Substitutions in a minibinder against a Streptomyces phosphoribosyltransferase

Target sequence, possibly a single domain of the enzyme: MRFHNRRQAGRELAERLLERMGGDDLAQAVVLALPRGGVPIAAEVARALRVSLDVLVVRTIGVPGAPEVGIGAIADDEPPLFDSVGLAAMHLDEHKLGSEIAGERAALYRSEGFYRAGRPAPHVAGRTVVLVDDGSSVGITARAALRHLRRQGPAYLVLAVPVCSRDTARALRGDVDALVCLDQPAHRMPMGEHYAEFEQITDQEIQEALRQPHPA

Starting binder, 91 residues: SLEDYAKRALGPDNPAVILKVAARAVMIFRQYFPGDDAKEEFKEFLDALEKHGEQITALFLPDGSFAPGVTQEDVEEKFTEKMEEFAEEQQ

The two are predicted to dock like this:
């Protein structure tokens, strides 16, 4: 399956959420996007559900010298979560990653402050939480997000993504109450295989999406 | 080991390329085998990559940057191709 773009995928995802969970269970939901790519999808979901939209900033910790390779993730003030198999394979340990961790935590706080823009943090305790991504962050980053959210005591925790491989879904099963997705390939593929248009999402677009009023 | 694979393909004097290849191999393997206990499968994947060492190392300059005309998508596609061949053999 290949979506035209993230916004179309978001509209289809919202329909699937309503089919799976019913409108009453979603009426008081909090929709949280993993920036950046999750935001246009989550905006369509939040609009369709008539609920508020917010973000959850999670930073990926990269391998020193190959920072594009994520080996861990940081949410809020939590200790970093690491891919232990990946650490072992690279002959790394947490003590060798101190400057990378510190840099990503500083970046996390800056991004959160920028997107928050004085708005209060979303209250998740006792509510249905729908975490949305475009499929690009469904590994260690999503796991860090989900575990952070679980500790806040939501009544029900959903990961909703247009695409999630079966292997990744299996690995995340213990971290969610439900995983809702539109396409489950056997293995993960590059995002260009799933989206015909895959534009960069700007910080301004994210702030604008967060300022949009939701239906009363 | 992943270091041994890269040394055989590149020689011991290319540490930046060894690091980039190792990191990419870990990244693509973890996308296909995201579970917490896949060490044996990873070793087998490294052995499979060794068969294609020249194709893999041709993607990089000695300093670890991409070879002329090579994009990040080209690198991702090559590693994905090798990972797909490996995953198919595991079935």
């Amino acid at each position: 399956m290949r979506f035209h773009n993230r916004r179309q995928a978001g509209r289809e995802l919202a329909e699937r959420l309503l089919e799976r969970m019913g409108g009453d269970d979603l009426a008081q939901a909090v929709v949280l996007a993993l920036p950046r790519g999750g935001v246009p999808i989550a905006a369509e979901v939040a609009r369709a559900l008539r609920v508020s939209l917010d973000v959850l900033v999670v930073r990926t910790i990269g391998v020193p010298g190959a920072p594009e390779v994520g080996i861990g993730a940081i949410a809020d003030d939590e200790p970093p979560l690491f891919d232990s198999v990946g650490l072992a394979a690279m002959h790394l340990d947490e003590h060798k990653l101190g400057s990378e961790i510190a840099g990503e935590r500083a970046a996390l706080y800056r991004s959160e402050g920028f997107y928050r823009a004085g708005r209060p943090a979303p209250h998740v305790a006792g509510r249905t939480v729908v975490l949305v991504d475009d499929g690009s962050s469904v590994g260690i980053t999503a796991r860090a997000a989900l575990r952070h959210l679980r500790r806040q005591g939501p009544a029900y925790l959903v990961l909703a993504v247009p695409v999630c491989s079966r292997d990744t879904a299996r690995a995340l099963r213990g971290d969610v109450d439900a995983l809702v997705c539109l396409d489950q390939p056997a293995h993960r593929m590059p995002m260009g295989e799933h989206y015909a248009e895959f534009e960069q999402i700007t910080d301004q677009e994210i702030q604008e999406a967060l300022r949009q009023p939701h239906p009363a | 080991s992943l270091e041994d694979y890269a040394k055989r393909a590149l020689g011991p004097d290319n540490p930046a390329v060894i690091l980039k290849v190792a990191a990419r191999a870990v990244m693509i393997f973890r996308q296909y085998f995201p579970g917490d206990d896949a060490k044996e499968e990873f070793k087998e994947f490294l052995d499979a990559l060794e068969k294609h060492g020249e194709q893999i190392t041709a993607l990089f300059l000695p300093d670890g940057s991409f070879a002329p005309g090579v994009t990040q998508e080209d690198v991702e596609e090559k590693f994905t191709e090798k990972m797909e061949e490996f995953a198919e053999e595991q079935q």

The site on the phosphoribosyltransferase took in a loop from V63 to V69, the loop residue D83, and a helix carrying V85, G86, A89 and M90, followed by H91 and L92. It also included R143, R147, D167, T168 and A171 on helices, and H187 and R188 on another loop.

The starting binder met this surface mainly with helix 2. Its L19 lay against target G65, A22 and V26 against M90, A23 and M27 against V69, Q31 against R188, and Y32 against H187. Binder K20 and R24 formed salt bridges with target E68, as R30 did with D83. Beyond that helix, binder P34 touched target D167 and A171, D36 paired with R143, and F42 rested on A89. Every structure here, and every gain, loss or tie, was estimated by computation rather than measured.

Round 1 tried R30M, and predicted binding was reduced. Binder R30 had lain against target D83 and V85 while pairing with the aspartate's charge. Methionine kept a long, flexible chain but had no charge, and the binder could no longer be placed reliably, which suggested that the salt bridge mattered.

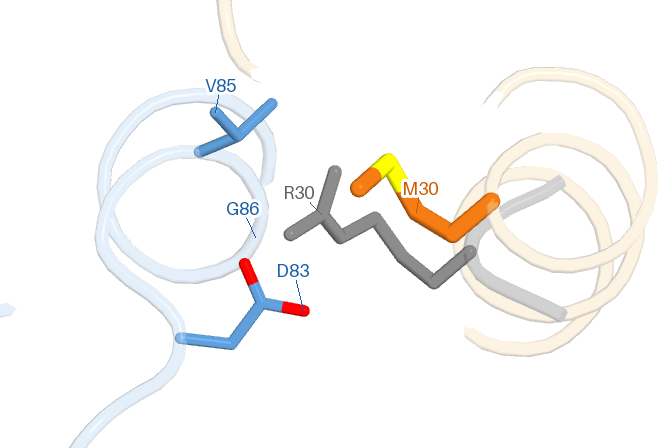
R30M near target D83, V85 and G86, with the old side chain in gray, the new one in orange and target residues in blue. The close-ups each come from a single predicted structure, whose polar contacts are dashed; the discussion ignores those that don't recur across predictions.

Round 2, P34F, scored level with the running best and was not kept. In the binder loop after helix 2, proline had touched target D167 and A171. Phenylalanine retained A171 and reached G139 and R143 in place of D167, apparently an even trade.

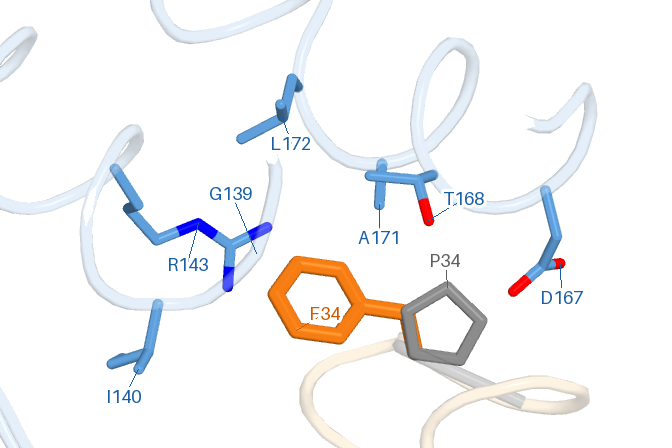
P34F with target G139, I140, R143, D167, T168, A171 and L172.

With P34W in round 3, predicted binding was again unchanged. The larger ring lay against target D83, G139, I140 and A171. Both aromatics had found new surface without any advantage, so proline stayed.

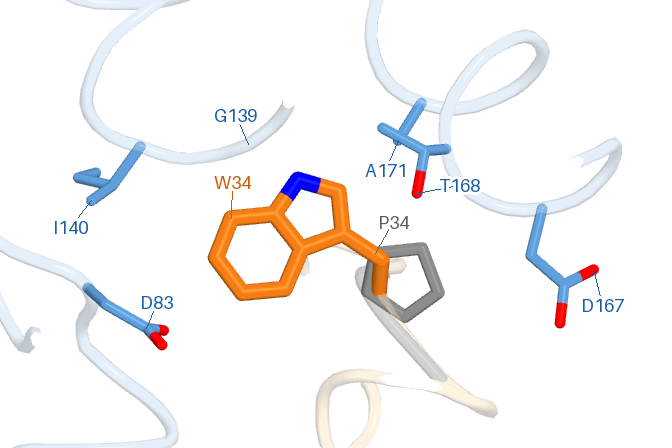
P34W with target D83, G139, I140, D167, T168 and A171.

In round 4, R30K was expected to hurt binding. Lysine preserved the positive charge, yet no dependable model of the complex emerged. Charge alone therefore seemed insufficient at target D83, where arginine's longer reach and flat, hydrogen-bonding guanidinium group may have been needed.

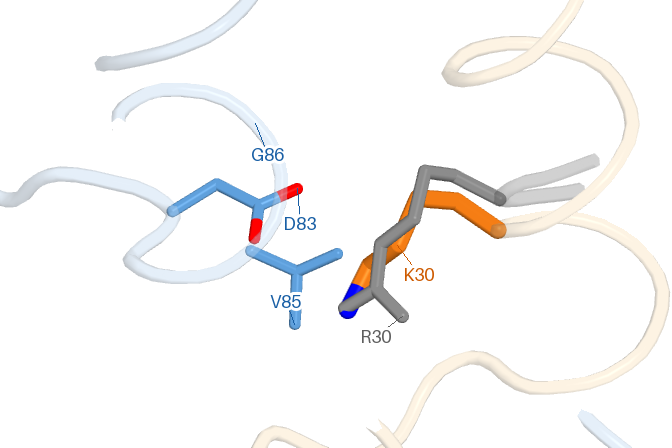
R30K beside target D83, V85 and G86.

R30Y, in round 5, scored below the running best. Tyrosine offered a ring and a hydroxyl but could not replace the salt bridge to target D83, and the binder's placement again became uncertain. Arginine was retained over hydrophobic, cationic and aromatic alternatives alike.

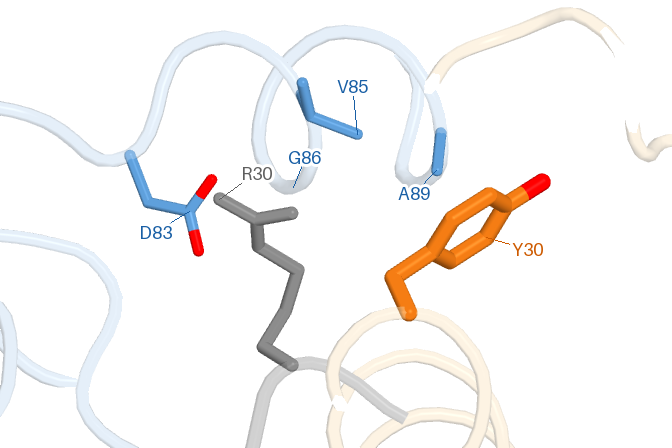
R30Y beside target D83, V85, G86 and A89.

Round 6 combined L19I+F42K, which was predicted to diminish binding. Binder L19 had touched target G65, and F42, on helix 3, had covered target A89; the variant gave no trustworthy arrangement to compare. A charge facing a nonpolar patch could have been responsible, as could a beta-branched residue within a helix, but the two effects were not separated.

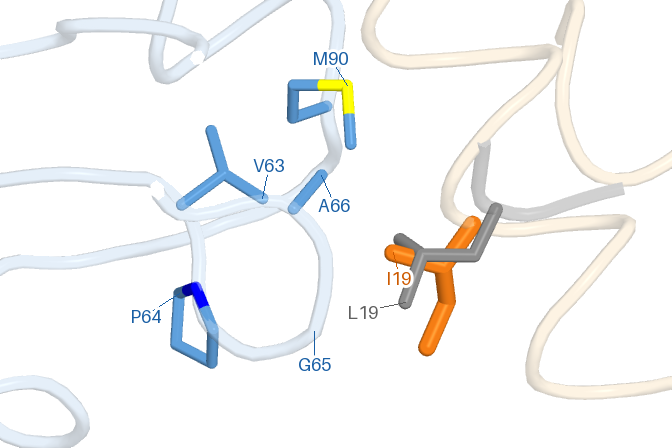
L19I among target V63, P64, G65, A66 and M90.

In round 7, L19Q left predicted binding unchanged. Glutamine exchanged leucine's contact with target G65 for a hydrogen bond to the backbone of P64. Binder A23 gained contacts with target V63 and M90, while binder K20 lost its salt bridge to E68. A polar side chain seemed tolerable beside this loop's backbone, and the starting design remained the running best.

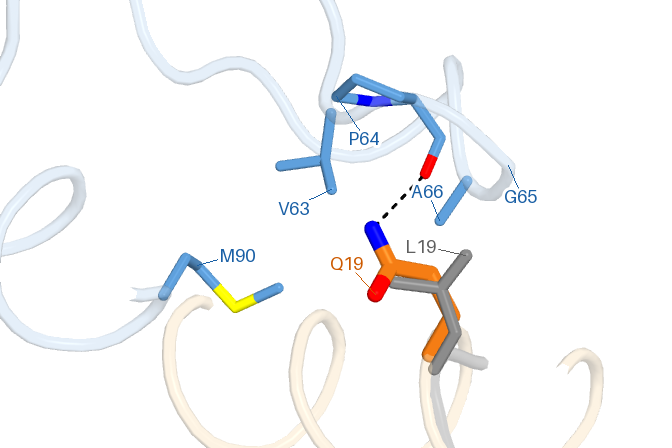
L19Q among target V63, P64, G65, A66 and M90.

Round 8 introduced R24Y, and predicted binding was greatly improved. Arginine, on helix 2, had formed a salt bridge with target E68. Tyrosine hydrogen-bonded to the same glutamate and also lay against E68 and V69, so it plausibly satisfied the polar group while covering more of the loop. The binder shifted as well: its E3 reached target H91, and its L19 moved from G65 to the hydrophobic V63 and M90. Binder V26 left M90, and R30 lost its packing against D83. Some of the gain may have come from this repositioning. The variant became the running best.

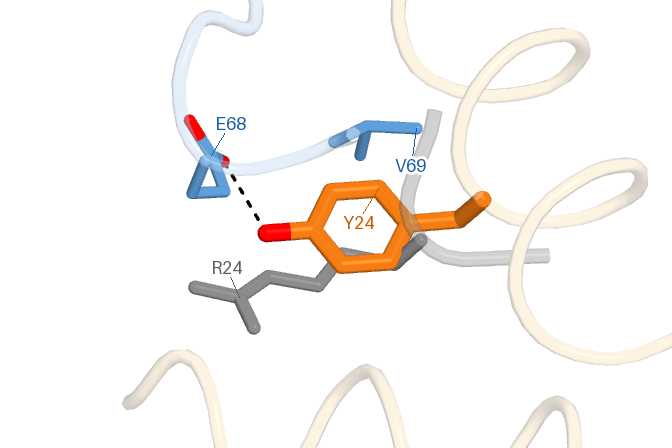
R24Y next to target E68 and V69.

A6L+A22L, in round 9, was expected to help, and both substitutions were carried forward. Position 6, on binder helix 1, had no persistent target contact with either side chain. Position 22 stayed against target M90, where leucine offered more nonpolar surface than alanine. Binder L19 also picked up target L92, while F42 lost a contact with V85. A closer fit around M90 was a reasonable explanation, but neither substitution was tested alone.

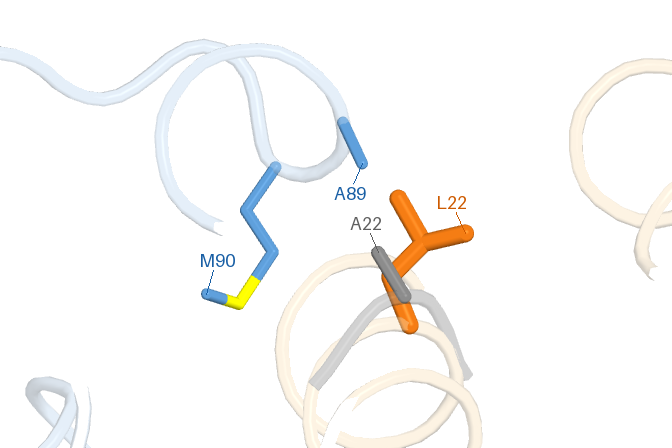
A22L next to target A89 and M90.

Round 10 added L10Y, which scored above the running best and replaced it. Neither residue at this helix 1 position made lasting contact with the target. Binder F42 regained target V85 and L19 let go of L92, but these small changes did not explain the result. An indirect effect through the binder's own packing was possible.

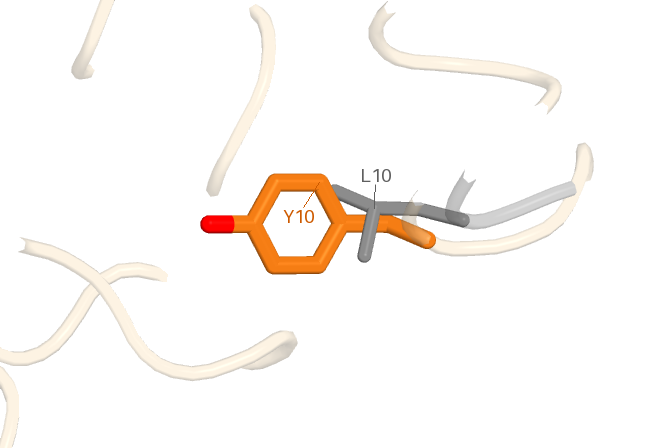
L10Y on the binder, with no target residue near enough to be drawn.

F42M+K43Q made no appreciable difference to predicted binding in round 11. Methionine covered target V85 and A89 as phenylalanine had, and binder position 43 had no stable target partner before or after. Elsewhere, binder L19 gained target P64 and L92, V26 lost G86, and D36 lost its salt bridge to R147. The patch appeared to accept another hydrophobic side chain, but the pair was not kept.

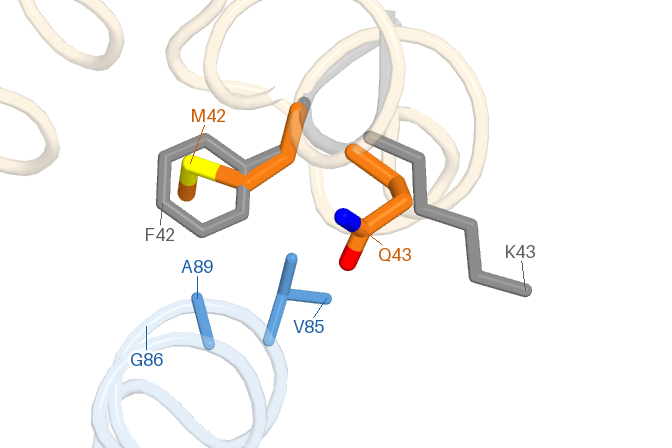
F42M+K43Q with target V85, G86 and A89.

Round 12 tested Q31L, which scored about even with the running best. Glutamine had rested against target R188, with a hydrogen bond between their backbones. Leucine kept the packing without that bond, and binder D36 gained packing against target R143. The side-chain amide seemed dispensable, although Q31 stayed in the design.

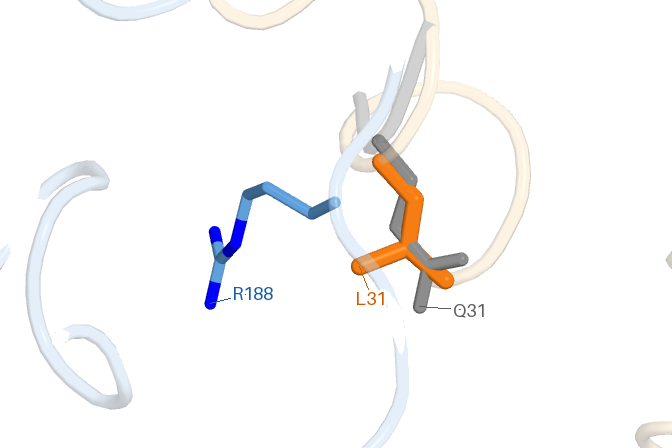
Q31L beside target R188.

In round 13, A23F was predicted to diminish binding sharply. The alanine's methyl group, in the middle of helix 2, had fitted against target V63 and V69. With phenylalanine, no convincing bound arrangement was found. The helix probably approached the target loop too closely here to leave room for a ring, however hydrophobic the surroundings.

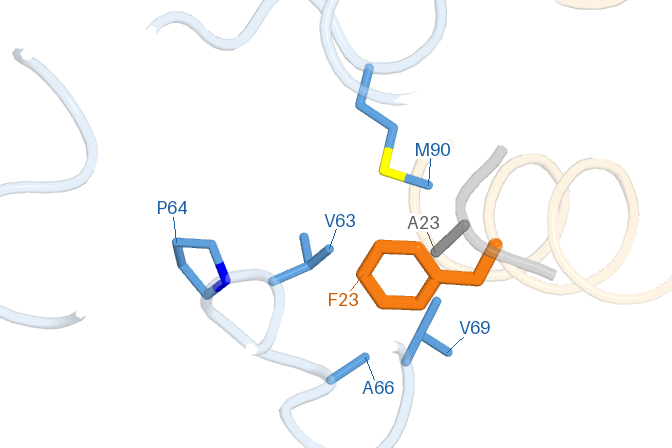
A23F among target V63, P64, A66, V69 and M90.

Round 14 paired K20L+D36Y, and predicted binding was reduced. Binder K20 had lain against target A66, whereas leucine only grazed G65 and A66. In the binder loop, D36 had formed salt bridges with target R143 and R147, and tyrosine replaced these with packing against I140 and R143. Losing an acid beside the arginines was a likely cost, though the looser contact at position 20 could also have contributed.

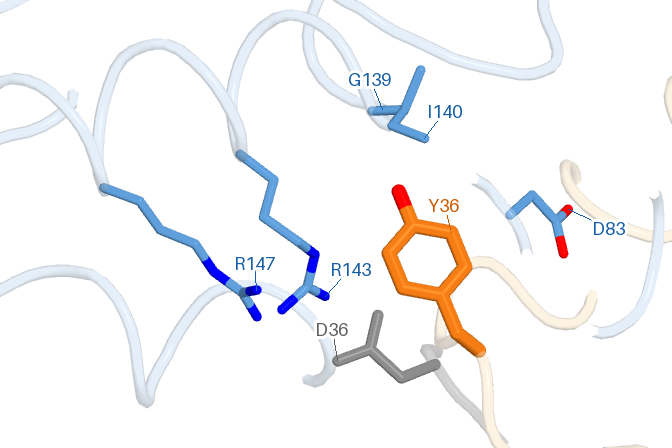
D36Y with target D83, G139, I140, R143 and R147.

Predicted binding held steady with M83F in round 15, and the substitution was dropped. This position on binder helix 4 did not consistently touch the target in either form. Binder L19 gained target L92 and K20 hydrogen-bonded to the backbone of target G65, without evident benefit.

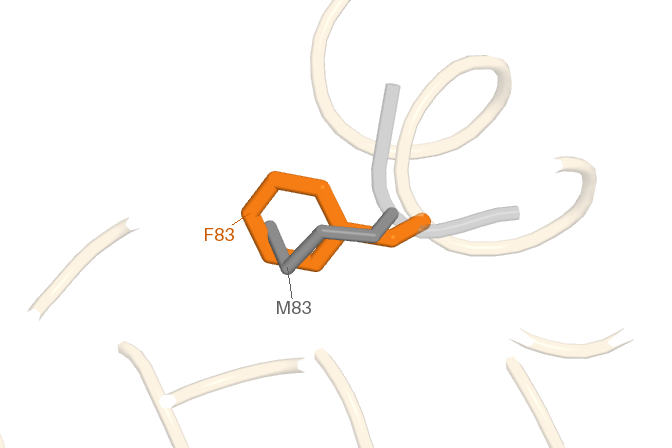
M83F on the binder, with no target residue near enough to be drawn.

Round 16, Y24K, scored below the running best. Lysine made a salt bridge with target E68 in place of tyrosine's hydrogen bond and packing. Binder K20 lost target A66 and Q72 lost E68, while L19 gained L92 and V26 gained M90. Both lysine and arginine had now fared worse than tyrosine here, suggesting that a ring with a hydrogen-bonding tip suited E68 better than an opposite charge did.

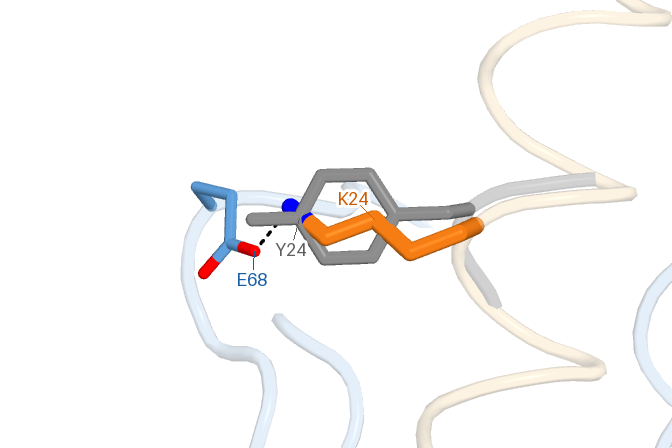
Y24K next to target E68.

The best design overall came from round 10. It carried A6L+L10Y+A22L+R24Y, scored far above the start, and had a confidently predicted interface.

Final sequence: SLEDYLKRAYGPDNPAVILKVLAYAVMIFRQYFPGDDAKEEFKEFLDALEKHGEQITALFLPDGSFAPGVTQEDVEEKFTEKMEEFAEEQQ

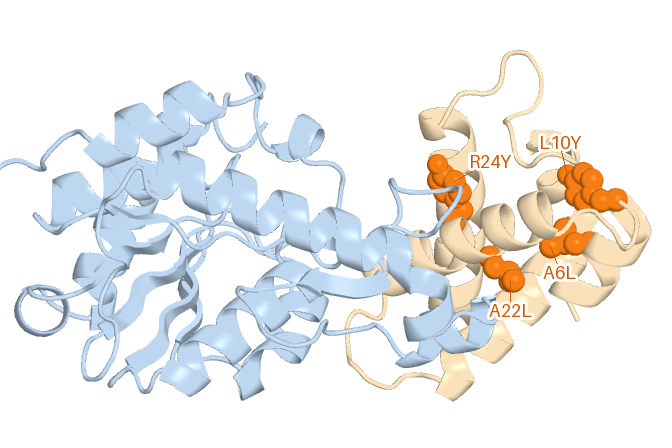
The whole final complex, with the target in pale blue, the binder in pale orange and side chains that differ from the start as orange spheres.

Taken together, the predictions favored an interface carried by binder helix 2, with tyrosine at 24 against target E68, arginine at 30 paired with target D83, and a small alanine at 23 against target V63 and V69. The two target acids thus preferred different partners. Binder leucines at 19 and 22 covered target M90, a hydrophobic residue at 42 covered V85 and A89, and aspartate at 36 faced R143 and R147, although the evidence for 22, 36 and 42 came only from paired substitutions. Away from the interface, the predictions favored binder Y10, and L6 in company with L22.

The binder tolerated glutamine at 19, leucine at 31, aromatics at 34 and phenylalanine at 83, all without predicted gain. The changes to avoid were a bulky ring at 23, replacement of R30 even by lysine, a positive residue in place of Y24, and the combinations that put a charge at 42 or removed the acid at 36.